Client: The target is the flagella basal body P-ring formation protein FlgA C-terminal domain-containing protein from Leptospira interrogans.

Target sequence: MHIDWTIKDSKHEKVLSTFRIFSKGRDFIPEAVVRSVSKILASIPPSGSVLKVKDEDLIVNVGALDGLKKGSKIQIYNSSGKSGEATIEEIDYFLSRAVPDNGINGLKTISEGDRIFWKR

Starting minibinder: EFVLPSGARVRPSWERVDDERVLVFDVRERNRRYRLVARLEPDGRRARWAVIDGDLRSEFELVAN

Co-folded model of the target and the binder:
Amino acid sequence: MHIDWTIKDSKHEKVLSTFRIFSKGRDFIPEAVVRSVSKILASIPPSGSVLKVKDEDLIVNVGALDGLKKGSKIQIYNSSGKSGEATIEEIDYFLSRAVPDNGINGLKTISEGDRIFWKR
Amino acid sequence: EFVLPSGARVRPSWERVDDERVLVFDVRERNRRYRLVARLEPDGRRARWAVIDGDLRSEFELVAN
Repeated sequence: MHIDWTIKDSKHEKVLSTFRIFSKGRDFIPEAVVRSVSKILASIPPSGSVLKVKDEDLIVNVGALDGLKKGSKIQIYNSSGKSGEATIEEIDYFLSRAVPDNGINGLKTISEGDRIFWKR
Repeated sequence: EFVLPSGARVRPSWERVDDERVLVFDVRERNRRYRLVARLEPDGRRARWAVIDGDLRSEFELVAN
């Protein structure tokens, strides 16, 4: 017996994925849950964190392997909300250097550990 | 522990929270750690997912058709 499984984004009622499992018994939900892990992880927007705030720029823990490139715009958030915006100026495989869009004044609201997001 | 094709390392475990069976996946990537939590409904046809990444929380449903 085949059981079709659907993964939905709860916020938008949007179907993210469907898959089918051949049933070998009555307790299929653990197998379906395990198979869902990779699909759910793939649906999460790319993100990273501020590692260090320097005098004129900042270092983030994501780089070219995460899909960033020179010129990428990043949005920066803390627990209170948006703390800044920056542009990637220098990129390595796992790390990048970003410059705040508002210059040195933009650094005043950004802290180590702040979350960063970008569009693919 | 198992490794996804993406290179993510996933450690599964389970726990009981308020009489619910809960599957937990601690996911370790290069620079990121998150926890995926699946709360299994008793009928075996639905699980509620949360992805916890620091202060961020995303929610999904897994439903049998």

Consultant: Every structure and outcome here is a computed prediction, with no binding measurements behind it.

Client: What do W49F, F60N and L62R do to the binder?

Consultant: The modelled interface deteriorates drastically. In the starting binder, Trp49 rests on the target helix from Val33 to Ile40, Phe60 reaches target Leu16 and Ile40, and Leu62 sits against target Trp5, Phe19 and Val33. The mutant cannot be placed reliably at all. Polar and charged groups probably suit this hydrophobic surface poorly, though the changes cannot be judged separately.

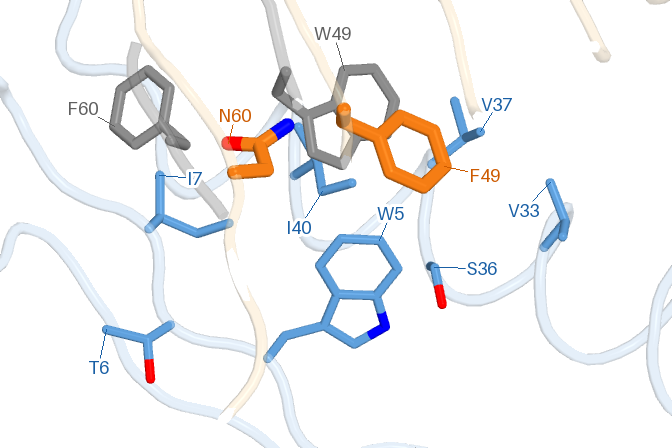
W49F and F60N near target Trp5, Val33, Val37 and Ile40, with old side chains gray, new ones orange and target residues blue. These views use one predicted model apiece and draw its polar contacts as dashes; the discussion ignores those that don't recur across predictions.

Client: How about F25L, Y34F and G44A?

Consultant: Computed binding goes down, so the starting design remains the incumbent. Binder Phe25, on strand 3, spans target Val33, Val34 and Val37, whereas leucine reaches only Val37. Binder Phe34 still meets target Leu41, and Ala44 settles against target Ile29. Reduced coverage of the valines is a plausible cause, but binder Arg21 also loses its salt bridge to target Asp27.

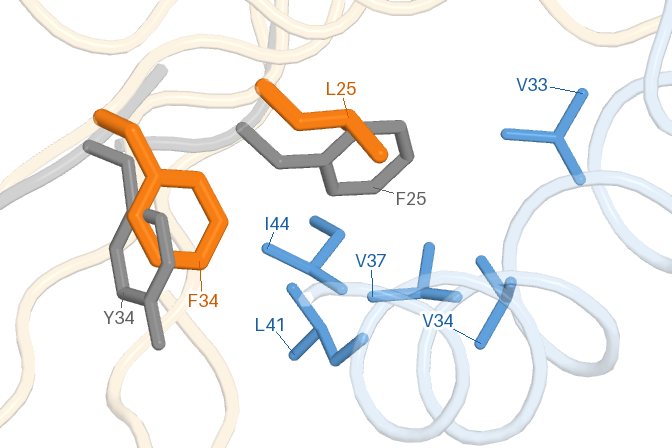
F25L and Y34F with target Val33, Val34, Val37 and Leu41.

Client: And W49I with E61S?

Consultant: This pair is predicted to strengthen binding and becomes the incumbent. On binder strand 5, Ile49 keeps only target Ile40 from the tryptophan's broad footprint, while Ser61 preserves the backbone hydrogen bond to target Lys8. Elsewhere, binder Trp14, Leu36 and Val51 gain contacts with target Pro30, Ile40 and Leu41, respectively. A smaller residue at 49 may let the sheet settle against the helix, although either change could be responsible.

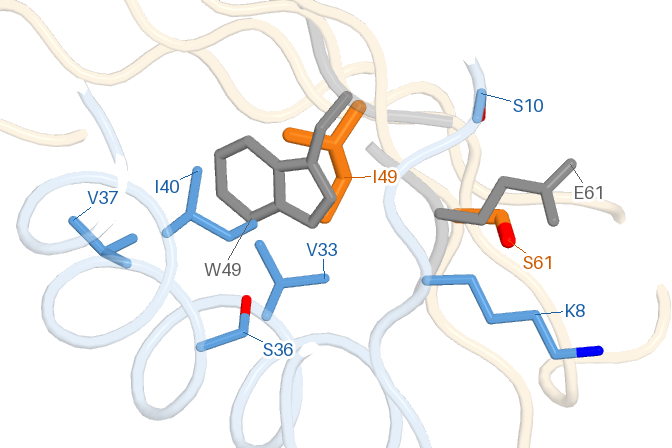
W49I and E61S with target Lys8, Ser10, Val33, Val37 and Ile40.

Client: What happens with S58T and E59H?

Consultant: Computed binding is essentially unchanged, and neither is kept. On binder strand 6, Thr58 leans on target Ile44, which serine only grazes. Binder His59 makes the same backbone hydrogen bond to target Ser10 as glutamate does.

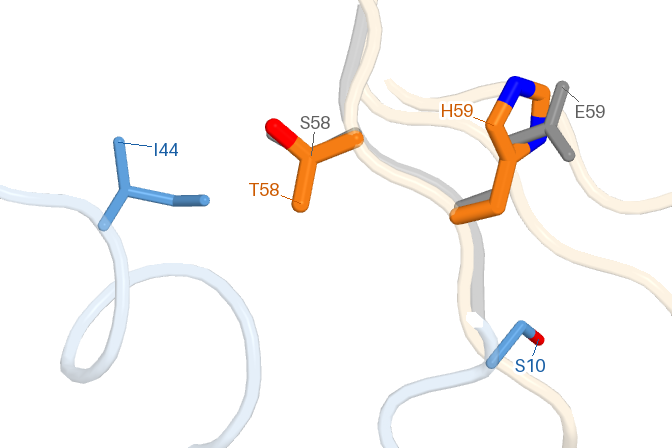
S58T and E59H beside target Ile44 and Ser10.

Client: What about R21I, F25N and S61D?

Consultant: That mutant is strongly disfavored by the calculation. Binder strand 3 gives up both the Arg21 salt bridge to target Asp27 and the Phe25 cover over the target valines, and neither replacement finds a lasting partner. Binder Leu23 and Val27 lose their helix contacts too. Binder Asp61 adds a hydrogen bond to target Ser10, apparently too little to offset those losses.

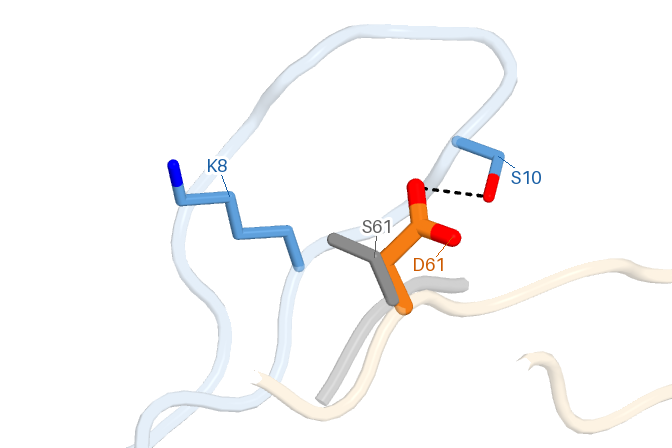
S61D beside target Lys8 and Ser10.

Client: How do Y34S, R45L and N65A fare?

Consultant: The modelled interface holds about level, so the incumbent stays. Binder Ser34 drops the tyrosine's contact with target Leu41, suggesting that the ring is dispensable. In the binder's loop, Leu45 only brushes target Trp5 and Ile29, as arginine does. Its terminal Ala65 loses a hydrogen bond to target Thr6 but retains backbone pairing with target Asp4.

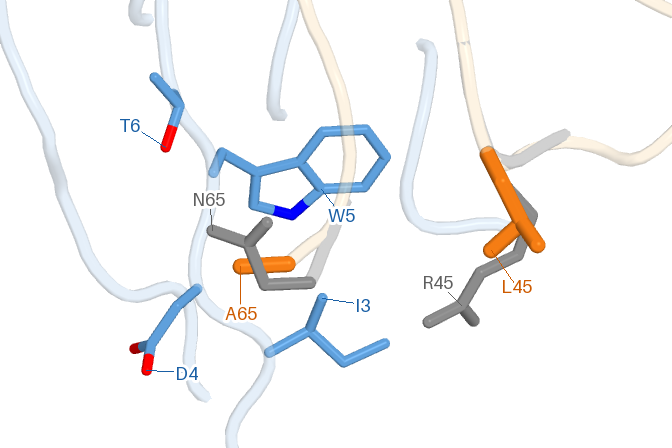
N65A and R45L with target Ile3, Asp4, Trp5 and Thr6.

Client: Suppose the changes are L4F, R30N and R32E.

Consultant: Computed binding goes down steeply. Binder Arg30, in a loop, forms a salt bridge with target Asp66, hydrogen-bonds to the backbone of target Asn61 and lies against target Phe94. The shorter, neutral asparagine merely skims Phe94. Binder Glu32 loses the arginine's hydrogen bond to target Ser47, and binder position 4 shifts from target Ser38 to Leu41. Losing the arginines' polar anchoring is a likely contributor.

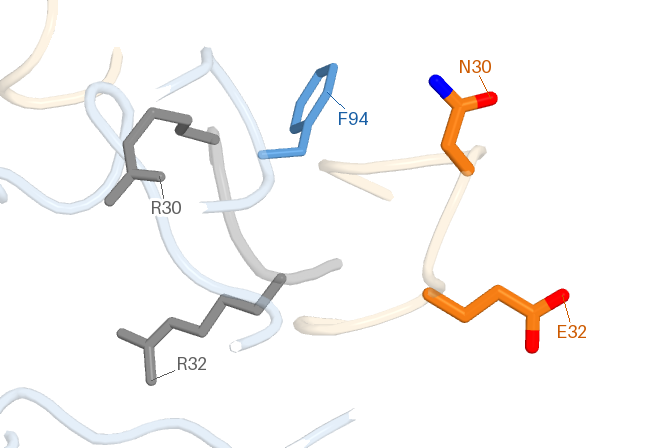
R30N and R32E near target Phe94, with the old binder overlaid on the new pose.

Client: What of R46E and E59D?

Consultant: The calculation has no real preference, and the incumbent stands. Binder position 46, on strand 5, hardly reaches target Ile29 with either charge. Binder Asp59 keeps the backbone bond to target Ser10, an interaction that needs no particular side chain.

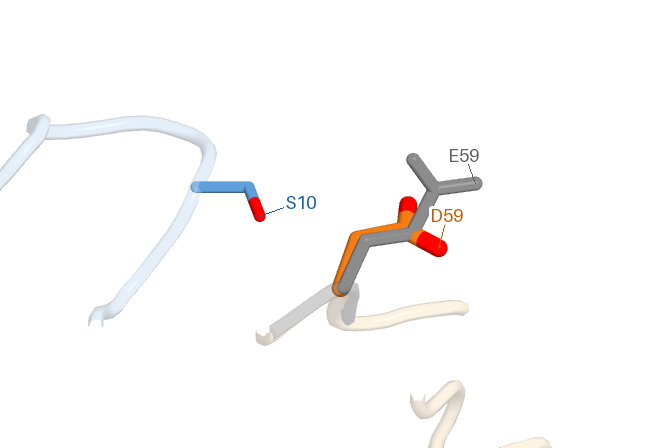
E59D next to target Ser10.

Client: And V63A alone?

Consultant: Computed binding stays about the same, so the change is not adopted here. Valine and alanine both pair binder strand 6 with target Thr6 through the backbone. Farther away, binder Arg30 loses its hydrogen bond to target Asn61, at no evident cost.

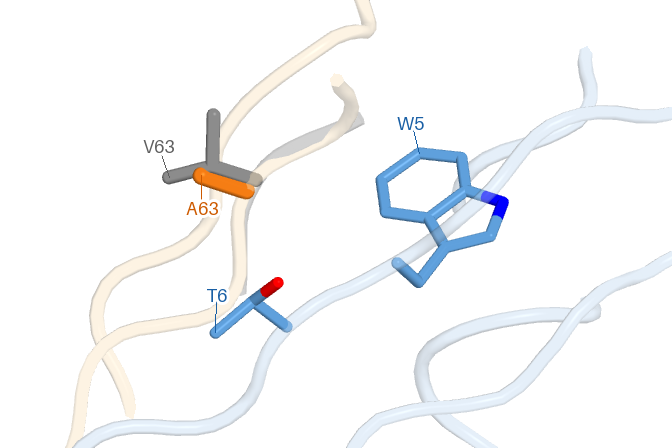
V63A beside target Trp5 and Thr6.

Client: What comes of G44L with S61Y?

Consultant: Together they are predicted to weaken binding. Binder Leu44 presses on target Ile29, which glycine scarcely meets, and Tyr61 adds contact with target Ser10 while keeping its backbone pairing. However, the salt bridge to target Asp27 disappears, as does the packing of binder Leu36 and Val51 on target Ile40 and Leu41. Extra bulk may buy local contact at the expense of the wider fit.

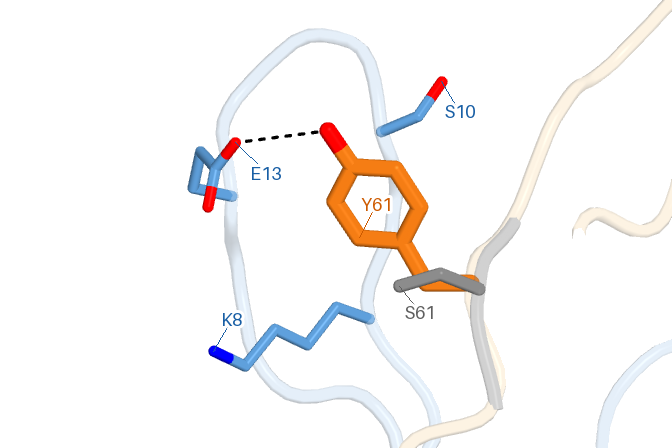
S61Y with target Lys8, Ser10 and Glu13.

Client: How about E59Q and V63N?

Consultant: The modelled interface neither improves nor deteriorates appreciably, and both are left behind. The backbone bonds from binder positions 59 and 63 to target Ser10 and Thr6 persist, as expected when strands pair through their main chains.

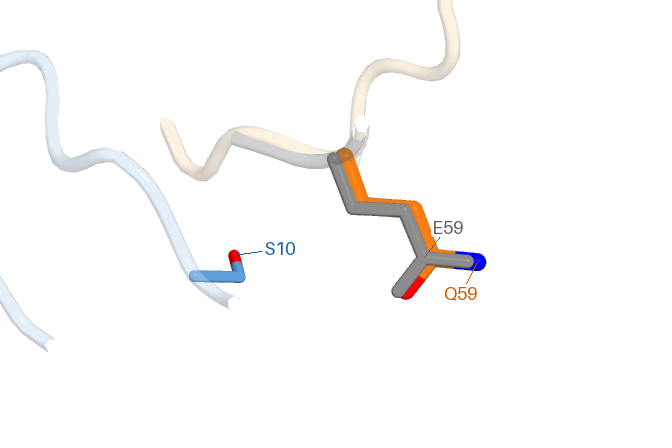
E59Q beside target Ser10.

Client: What does S58T do by itself?

Consultant: It leaves computed binding about where it is, and is not kept. Threonine's extra methyl group again brings fuller contact with target Ile44, and binder Asp53 gains a backbone hydrogen bond to target Arg115. Added contacts alone do not guarantee a better prediction.

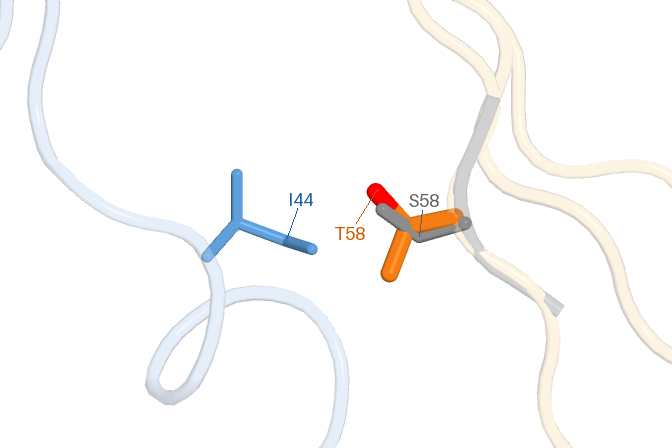
S58T next to target Ile44.

Client: And I49Y, E59L and S61M?

Consultant: This mutant is predicted to weaken binding greatly. Locally little differs: binder Tyr49 still meets target Ile40, and Leu59 and Met61 keep their backbone bonds to target Ser10 and Lys8. Yet binder Arg21, Ala38 and Val51 lose target Asp27, Val33 and Leu41, respectively. A large ring at 49 may disturb how the sheet sits, but its effect is not isolated.

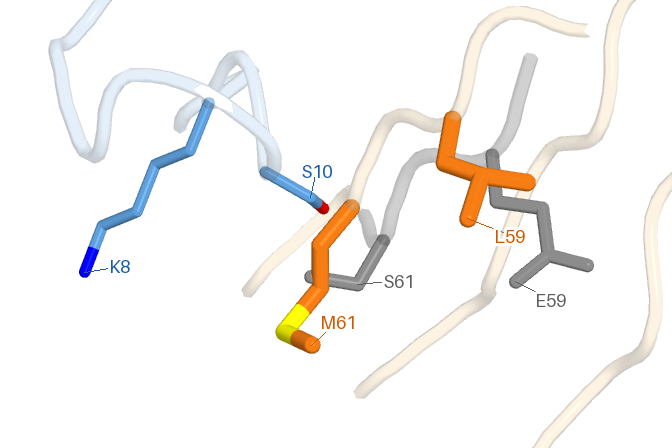
S61M and E59L with target Lys8 and Ser10.

Client: What happens with Y34L, R45Y and E59H?

Consultant: The modelled interface improves, making this the incumbent. Binder His59 adds a further hydrogen bond with target Ser10. Binder Leu34, on strand 4, touches target Leu41 less than tyrosine does, and Tyr45 remains at the fringe of target Trp5 and Ile29. Meanwhile, binder Asn31 gains target Val62, and binder Arg32 no longer sits close to target Arg115, possibly easing repulsion between positive charges. E59H makes little difference when paired with S58T, so credit stays with the combination.

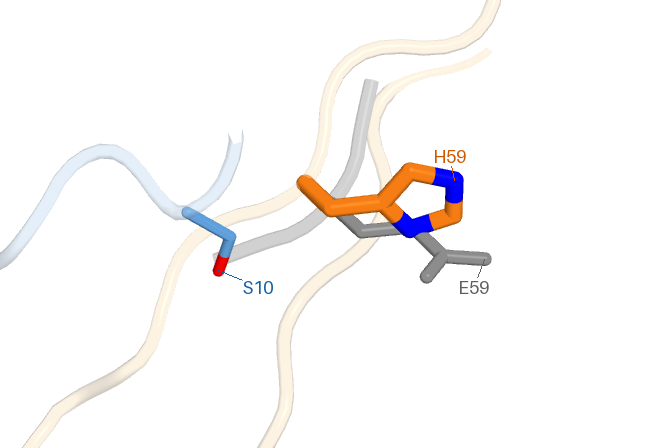
E59H beside target Ser10.

Client: What does V63A do on this incumbent?

Consultant: Here computed binding goes up, and the change is carried forward. The backbone bond to target Thr6 is the same as with valine. The differences lie elsewhere: binder Arg32, Tyr45 and Asp53 now pack against target Ile44, Phe28 and Phe117, respectively, while binder His59 loses its extra bond. The local contacts do not explain the gain, but a change that is neutral in one background can evidently matter in another.

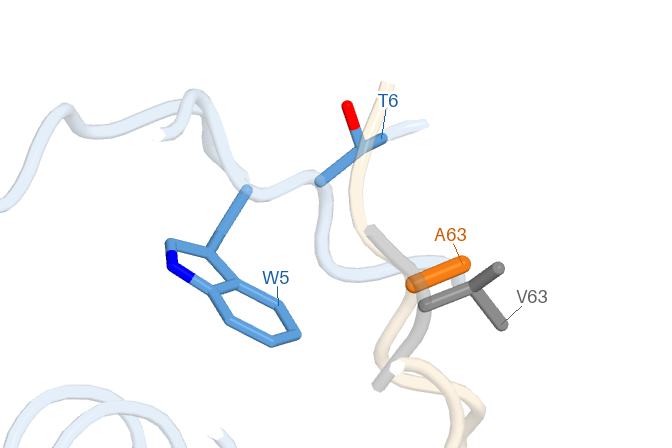
V63A with target Trp5 and Thr6.

Client: How do L4K, E29Y and R46Q fare?

Consultant: They are heavily disfavored by the calculation. On binder strand 1, Lys4 loses the leucine's contact with target Ser38. Binder Tyr29, unlike glutamate, engages target Leu41 through packing and a hydrogen bond to its backbone, while Gln46 stays marginal to target Ile29. The binder's neighboring loop rearranges, with Arg30 losing target Asn61 and Phe94 contacts and Asn31 trading target Ser47 for Asn61. That disruption may outweigh what the tyrosine adds.

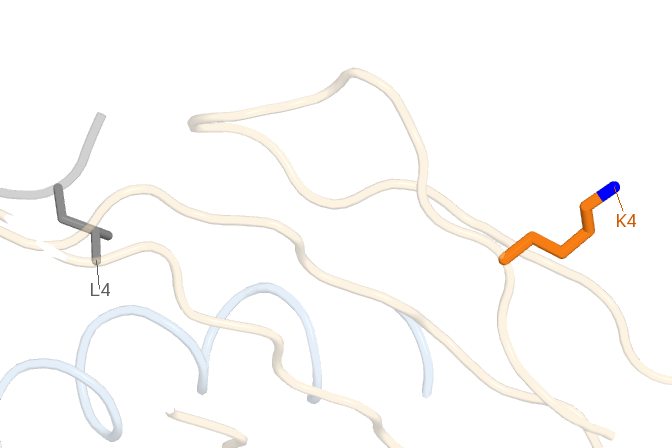
L4K with the old binder overlaid on the new pose and no target residue near enough to draw.

Client: Which design comes out best overall?

Consultant: The one carrying Y34L, R45Y, W49I, E59H, E61S and V63A. It is strongly favored over the start by the calculation, and its interface is predicted with confidence.

Final sequence: EFVLPSGARVRPSWERVDDERVLVFDVRERNRRLRLVARLEPDGYRARIAVIDGDLRSHFSLAAN

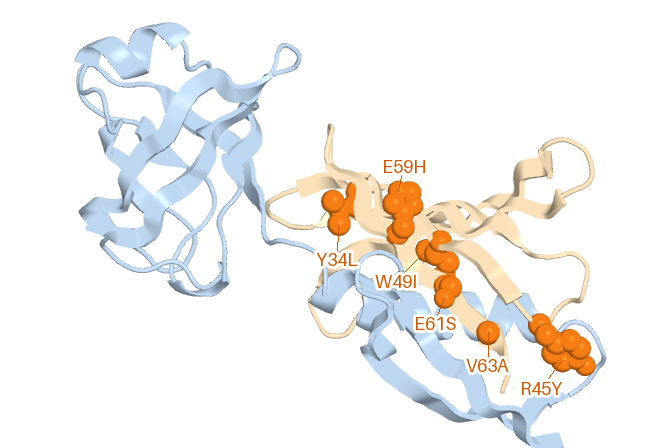
The whole final complex, with the target pale blue, the binder pale orange and side chains that differ from the start as orange spheres.

Client: So what does this target want from a binder?

Consultant: The predictions favor a hydrophobic sheet face against the target helix from Ile29 to Leu41. Binder Phe25 covers the valines, supported by aliphatic Leu23, Val27 and Leu36, and the best designs have isoleucine rather than an aromatic ring at 49. Binder Phe60 and Leu62 supply large nonpolar side chains for the patch around target Trp5, Leu16 and Phe19.

They also favor an edge strand whose positions 59, 61, 63 and 65 pair with the backbone of target Ser10, Lys8, Thr6 and Asp4. Binder positions 59, 63 and 65 tolerate different side chains, and the best design has small residues at 61 and 63. Around this core, binder Arg21, Arg30 and Asp53 provide complementary charges for target Asp27, Asp66 and Arg115.

The calculation argues against polar residues at binder positions 4, 25, 60 and 62, removal of those arginines, and added bulk at 44 or 61. These warnings come from combined changes, so each is an inference. Above all, the predictions disfavor gaining a local contact while loosening the helix packing or the salt bridges around it.